# Fitting a nanobody to a bacterial dehydratase

How can a binder cover a patch of oily side chains while also satisfying the backbone groups and charges around it? That is the problem posed by this site on a putative pterin-4-alpha-carbinolamine dehydratase from Actinomycetota, where a strand and a loop lie beside helices. All structures and binding changes here come from a computer model that assesses predicted interfaces, and none is measured.

Target sequence: MAWHEEGSALVQDYEFGDFAGAIRFVNEVARLAEAKGHHPDILIHGWNKVRLTLSTHTSGTVTDLDRGLAADIDDL

Starting nanobody: EVQLVESGGGLVQPGGSLRLSCAASGFTDDRATMSWVRQAPGKGLEWVSYIILLYNMINYADSVKGRFTISRDNSKNTLYLQMNSLRAEDTASYYCARTESMSSTIFVWGQGTLVTVSS

Predicted complex (target, then binder):
Amino acid sequence: MAWHEEGSALVQDYEFGDFAGAIRFVNEVARLAEAKGHHPDILIHGWNKVRLTLSTHTSGTVTDLDRGLAADIDDL
Amino acid sequence: EVQLVESGGGLVQPGGSLRLSCAASGFTDDRATMSWVRQAPGKGLEWVSYIILLYNMINYADSVKGRFTISRDNSKNTLYLQMNSLRAEDTASYYCARTESMSSTIFVWGQGTLVTVSS
Repeated sequence: MAWHEEGSALVQDYEFGDFAGAIRFVNEVARLAEAKGHHPDILIHGWNKVRLTLSTHTSGTVTDLDRGLAADIDDL
Repeated sequence: EVQLVESGGGLVQPGGSLRLSCAASGFTDDRATMSWVRQAPGKGLEWVSYIILLYNMINYADSVKGRFTISRDNSKNTLYLQMNSLRAEDTASYYCARTESMSSTIFVWGQGTLVTVSS
């Protein structure tokens, strides 16, 4: 799976076989975000889809915090 | 002992549908990835779809997105691939595989089932 840049953010879209699976994934993302102190926008939509948006609002570019969190999420 | 057995292949007209099944036995670990992989005549292997079992997370190759659906039954012993709007380019042997997460090390592989899309 590959993150892509949209403006000053990294974005990744996910699809799941059920809503419960999507929620389990989101909970793990939340755990990583709390541990890093860096929080994505999380959108659950279409009952089985998740969009994650990683950005650093004080920066005009994708940061090492964004890339670091993306790497941790990819390891889930 | 872990085994994967594919079924459901056959001859189908363009625009038609087939449902492939992969019966799995000997599995108790929910940390693996289950995949459908295909090999067209004279070509290399192409990943079609996979599901990460822990989250039921699904991905498709761009070439099949919107036409194929991967799923599992309630017992979690059978993996399915619903193939709709079939095209001649979908003609291939389809294999079910189990790998450890996204590391791509395949350690169980089925014998395959042939899908032929022809008028």

Residues are numbered sequentially along each chain, not by an antibody scheme. The nanobody initially meets the target through its second binding loop, CDR2. Each design makes swaps in the parent sequence, meaning the best so far, and is compared with it.

## Design 1: Y50M/L54I

Binder Tyr50 grazes target Met1, and binder Leu54 hydrogen-bonds through its backbone to target Arg24. What happens with methionine and isoleucine in their places?

Prediction: Binding is expected to stay about the same, so the parent sequence is kept. Met50 finds no steady partner, while Ile54 retains the hydrogen bond, which needs no particular side chain.

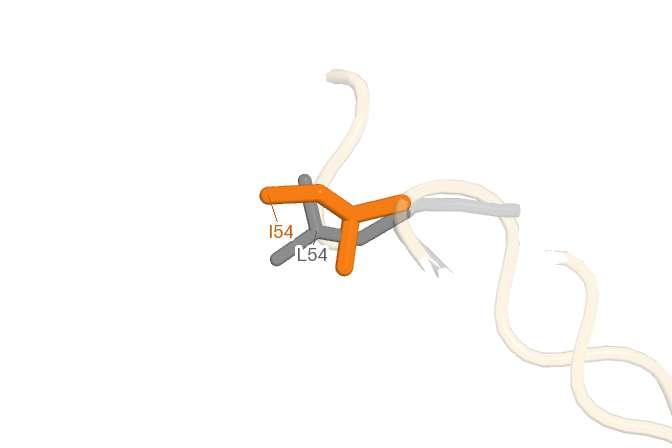
L54I, with the old side chain gray and the new one orange; target residues, blue elsewhere, are too distant to be drawn. Only one of the repeated predictions is pictured each time, with dashes for its possible hydrogen bonds; the text counts only contacts that most of the models share.

## Design 2: Y50F/L54A

What if binder Tyr50, beside target Met1, loses its hydroxyl, and Leu54, bonded to target Arg24, shrinks to alanine?

Prediction: Modelled binding hardly moves, and neither swap is adopted. Phe50 rests against Met1, and Ala54 keeps the backbone bond, suggesting that the leucine side chain contributes little.

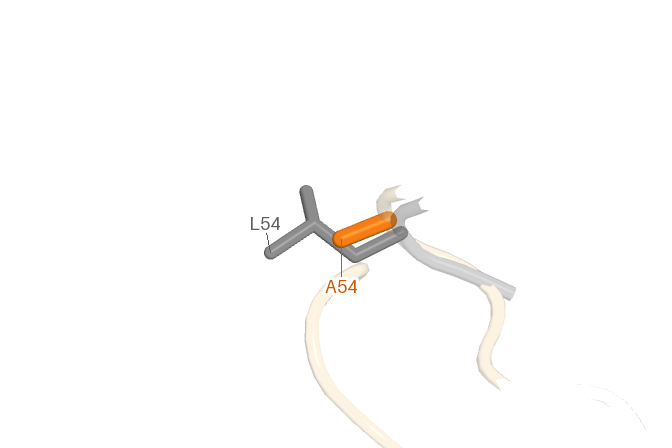
L54A, with no target residue near enough to be drawn.

## Design 3: L54F/Y55F/N56K/I58V

Next to Leu54, binder Tyr55 nestles among target Phe16, Arg24, Phe25, Glu28 and Leu76. Binder Asn56 pairs backbones with target Gly17 and hydrogen-bonds to Asp18, while binder Ile58 pairs backbones with target Glu15 and touches Phe16. How does swapping all four play out?

Prediction: No real change in binding is expected, and the parent sequence stands. The backbone bonds persist, and Phe55 keeps the tyrosine's neighbours. Phe54 leans on Arg24, Lys56 forms a salt bridge with Asp18, and Val58 touches Glu15 instead of Phe16. Binder Met57 loses target Phe25, so gains and losses may cancel.

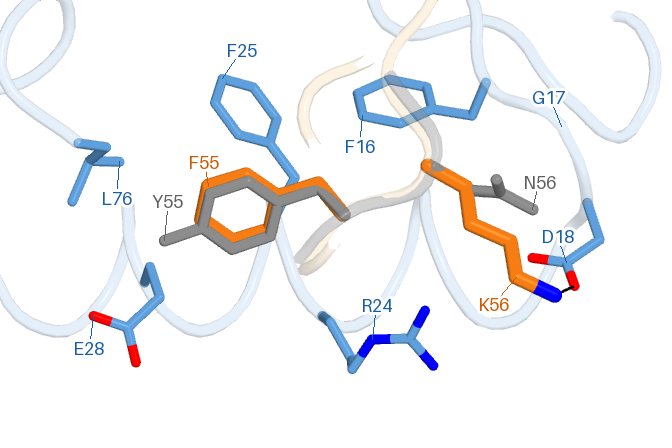
Y55F and N56K among target Phe16, Gly17, Asp18, Arg24, Phe25, Glu28 and Leu76.

## Design 4: N56Y/I58N

Binder Asn56 and Ile58 hold the target backbone at Gly17 and Glu15. What follows when the first becomes aromatic and the second polar?

Prediction: This design is predicted to bind far more weakly and is dropped. It has no reliable pose to inspect, but tyrosine may crowd the target loop, and asparagine may suit target Phe16 poorly.

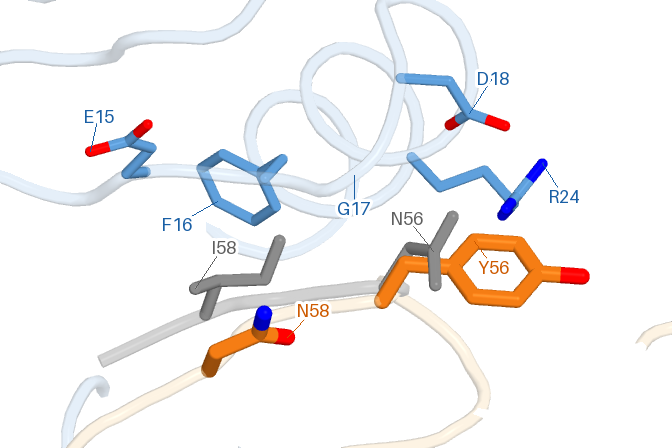
N56Y and I58N with target Glu15, Phe16, Gly17, Asp18 and Arg24.

## Design 5: N56E/M57A

Binder Asn56 bonds to target Asp18, and binder Met57 lies against target Met1, Tyr14, Phe16 and Phe25. How do glutamate and alanine compare?

Prediction: The pair is expected to hurt greatly and is discarded. The model cannot place the binder with confidence. Plausibly, glutamate repels Asp18 and alanine is too short to reach the aromatic rings, though the effects cannot be separated.

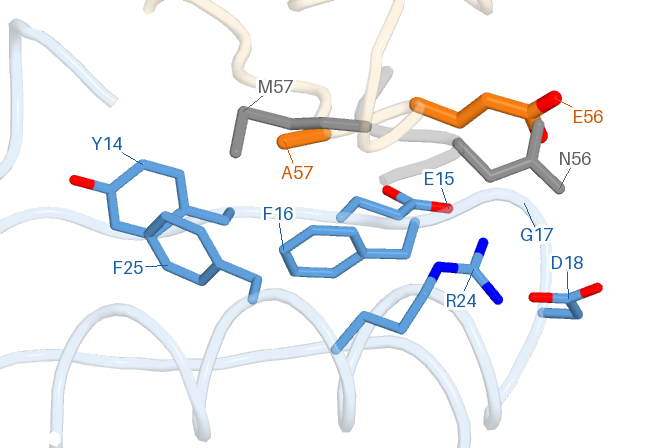
M57A and N56E near target Tyr14, Phe16, Asp18 and Phe25.

## Design 6: Y55L/N59Y

The ring of binder Tyr55 touches target Phe16 and Phe25, whereas binder Asn59 only brushes target Met1. What do leucine at 55 and tyrosine at 59 do?

Prediction: Much weaker binding is predicted, with no dependable pose, so the parent sequence remains. Leucine may fail to fill the space of a flat ring, although the swap at 59 could also be responsible.

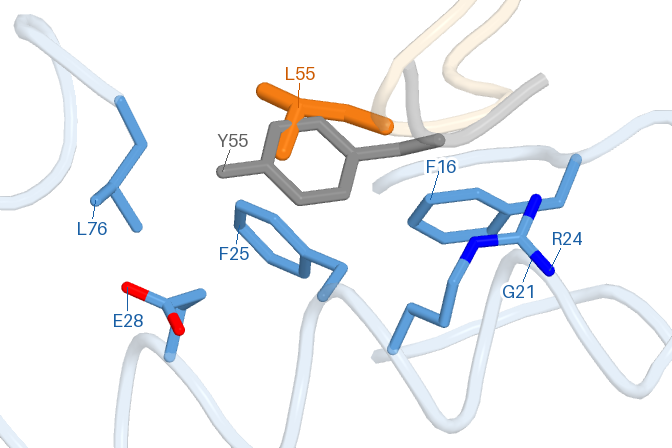
Y55L overlaid on the parent's pose, with target Phe16, Gly21, Arg24, Phe25, Glu28 and Leu76.

## Design 7: N56Q/I58A

Suppose binder Asn56, the partner of target Gly17 and Asp18, grows by one carbon, and Ile58, against target Phe16, becomes alanine. Does binding change?

Prediction: Computed binding weakens sharply, and both swaps are left behind. No trustworthy pose emerges. The longer amide might miss Asp18, and alanine offers Phe16 little hydrophobic surface.

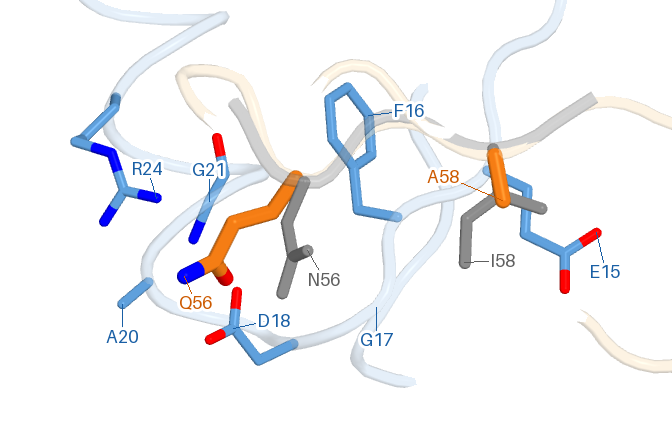
N56Q and I58A overlaid on the parent's pose, near target Glu15, Phe16, Gly17 and Asp18.

## Design 8: M57S/N59F

Binder Met57 contacts three aromatic target residues, while Asn59 skims target Met1. What comes of serine at 57 with phenylalanine at 59?

Prediction: These swaps are expected to hurt badly and are not kept. The pose is uncertain, but as in design 5, a short side chain at 57 probably leaves the aromatic patch uncovered.

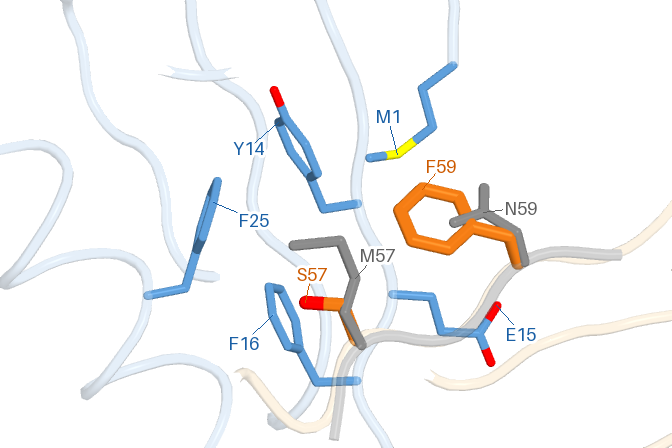
M57S and N59F overlaid on the parent's pose, with target Met1, Tyr14, Glu15, Phe16 and Phe25.

## Design 9: L54R/Y55F

Binder Leu54 offers target Arg24 only its backbone, and Tyr55 sits against target Phe16, Phe25 and their neighbours. What is the effect of arginine and phenylalanine here?

Prediction: The design is predicted to bind more tightly and becomes the parent sequence. Arg54 keeps the backbone bond and adds a salt bridge to target Glu28, despite the like charge of target Arg31 nearby. Phe55 preserves the ring contacts, and binder Ile58 gains packing against target Glu15. The salt bridge is a likely contributor, though neither swap is tested alone.

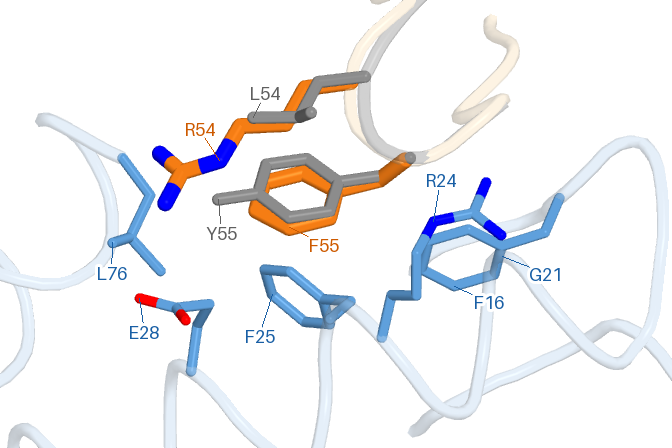
Y55F and L54R with target Phe16, Gly21, Arg24, Phe25, Glu28 and Leu76.

## Design 10: F55W/N56T/M57Y/I58Y

Binder Phe55 and Met57 cover target Phe16 and Phe25, while Asn56 and Ile58 pair with the target backbone. How does the site respond to three larger aromatics and a threonine?

Prediction: Far weaker binding is expected, and the parent sequence is unchanged. Without a credible pose the cause is unclear, but the added bulk may keep the backbones apart.

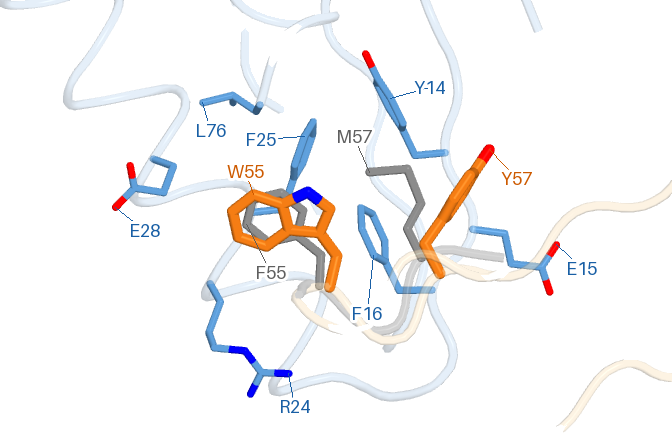
F55W and M57Y near target Tyr14, Phe16, Arg24, Phe25 and Leu76.

## Design 11: Y50F/I58V

Binder Tyr50 lightly touches target Met1, and Ile58 lies along target Glu15 and Phe16. Does trimming a hydroxyl from one and a methyl from the other matter?

Prediction: Modelled affinity is about level, and the swaps are not carried forward. Phe50 has no stable contact, while Val58 reproduces those of isoleucine, so a slightly smaller branched side chain seems sufficient.

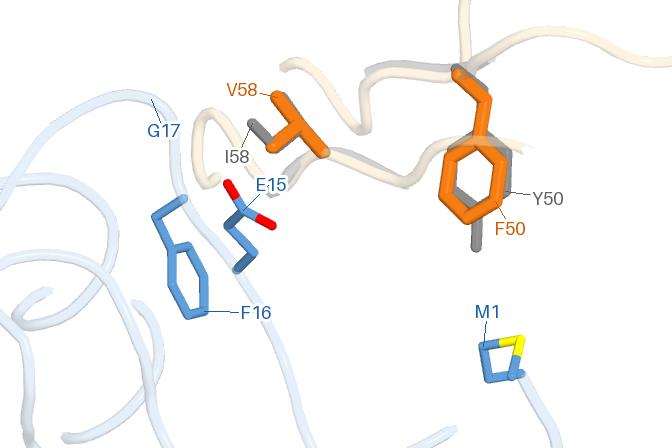
I58V and Y50F with target Met1, Glu15, Phe16 and Gly17.

## Design 12: T28L/T99S/E100L/S101G

Binder Thr28 in CDR1 and Thr99, Glu100 and Ser101 in CDR3 have no lasting contact with the target. What does changing them do?

Prediction: It is expected neither to help nor to hurt, so the parent sequence stays. Gly101 just reaches target Leu76, binder Tyr50 and Met102 settle against target Met1, and Met102 also meets target Asp74. These extra contacts apparently add little.

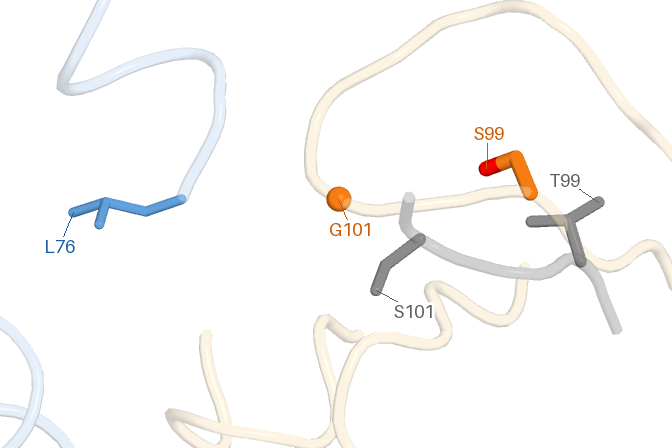
S101G and T99S with target Leu76.

## Design 13: I58L/T105P

Binder Ile58 touches target Glu15 and Phe16, whereas Thr105 in CDR3 has no steady partner. How do leucine and proline fare?

Prediction: Tighter binding is predicted, and both swaps enter the parent sequence. Leu58 keeps the backbone bond and extends its packing to target Gly17, while binder Met57 loses target Met1. Pro105 makes no steady contact. Leucine's branching may fit better, or proline may stiffen CDR3.

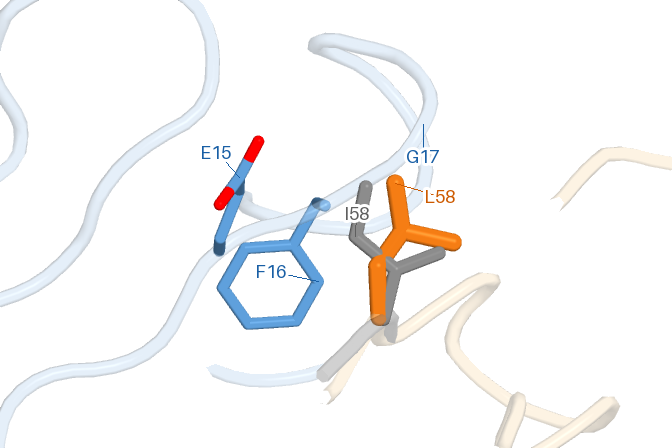
I58L with target Glu15, Phe16 and Gly17.

## Design 14: S103R/F107D

Neither Ser103 nor Phe107 in the binder's CDR3 holds on to the target. What if they take on opposite charges?

Prediction: Together the swaps are expected to help, and both are kept. Arg103 lies against target Asp75 and forms a salt bridge with it, while Asp107 gains no stable contact. A second anchor outside CDR2 is the likely explanation, though an indirect effect of Asp107 remains possible.

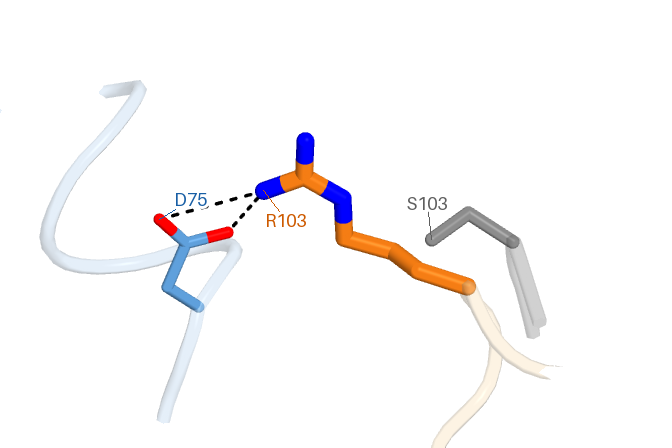
S103R with target Asp75.

## Design 15: M57L/L58M

Binder Met57 touches target Tyr14, Phe16 and Phe25, and Leu58 runs along target Glu15 to Gly17. What happens when they trade side chains?

Prediction: The exchange is predicted to bind more weakly and is set aside. Leu57 reaches the same rings, but Met58 stops packing against Glu15, and binder Asn56 loses its hydrogen bond to target Asp18. With composition unchanged, shape appears to matter as well as hydrophobicity.

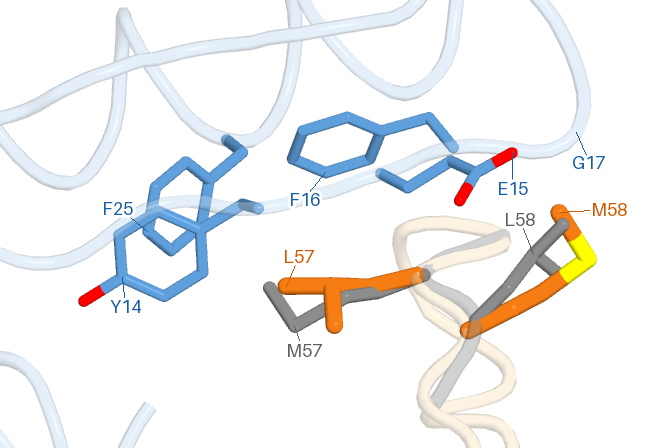
M57L and L58M with target Tyr14, Glu15, Phe16, Gly17 and Phe25.

## Design 16: Y50R/I52T/T99S/M102V

Binder Tyr50 grazes target Met1, while Ile52, Thr99 and Met102 lack consistent contacts. What results from swapping these four?

Prediction: This design is expected to bind more tightly and becomes the parent sequence. Val102 brushes target Asp74 and Leu76, the other three have no steady partners, and binder Asn56 loses its packing against target Gly17. The contacts do not explain the gain.

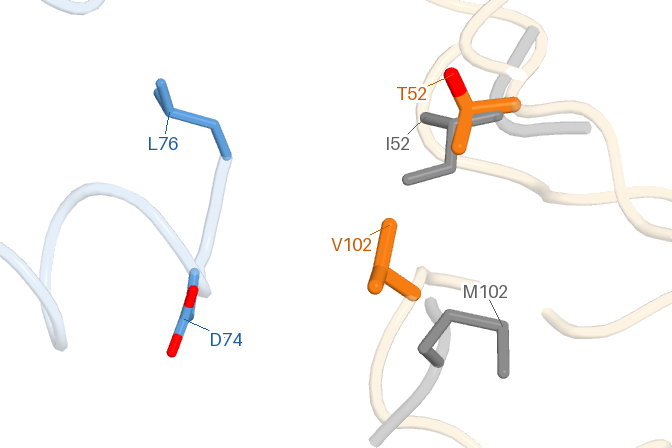
M102V and I52T with target Asp74 and Leu76.

## The resulting nanobody

Design 16 is the best overall. It carries Y50R/I52T/L54R/Y55F/I58L/T99S/M102V/S103R/T105P/F107D and is predicted to bind far more tightly than the start, with a confidently modelled interface.

Final sequence: EVQLVESGGGLVQPGGSLRLSCAASGFTDDRATMSWVRQAPGKGLEWVSRITLRFNMLNYADSVKGRFTISRDNSKNTLYLQMNSLRAEDTASYYCARSESVRSPIDVWGQGTLVTVSS

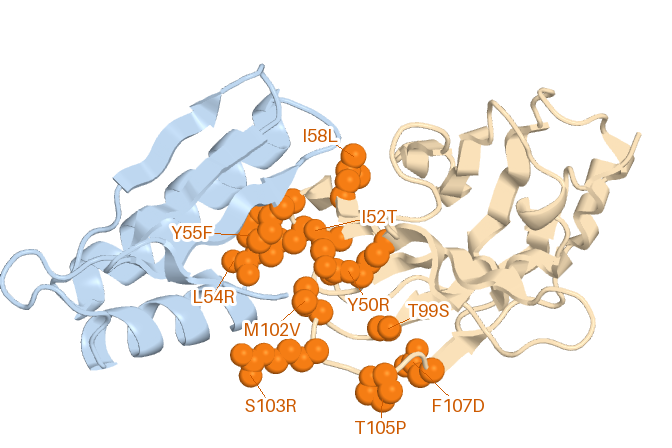
The final complex, with the target pale blue, the binder pale orange and side chains that differ from the start as orange spheres.

## What this target wants

The predictions favor a CDR2 whose backbone bonds to target Arg24, Gly17 and Glu15 from positions 54, 56 and 58. Over the hydrophobic patch around target Phe16, they favor phenylalanine or tyrosine at 55, methionine at 57 and a branched aliphatic residue such as leucine at 58. At 56, asparagine or lysine can partner target Asp18.

At the rim, the favored designs place binder Arg54 against target Glu28 and binder Arg103 against target Asp75, whose backbone also accepts a hydrogen bond from binder Arg31.

The predictions argue against losing the ring at 55, putting an acid at 56, using tiny or polar residues at 57 or 58, or crowding this stretch with large aromatics. Because every design combines swaps, each of these preferences is an inference.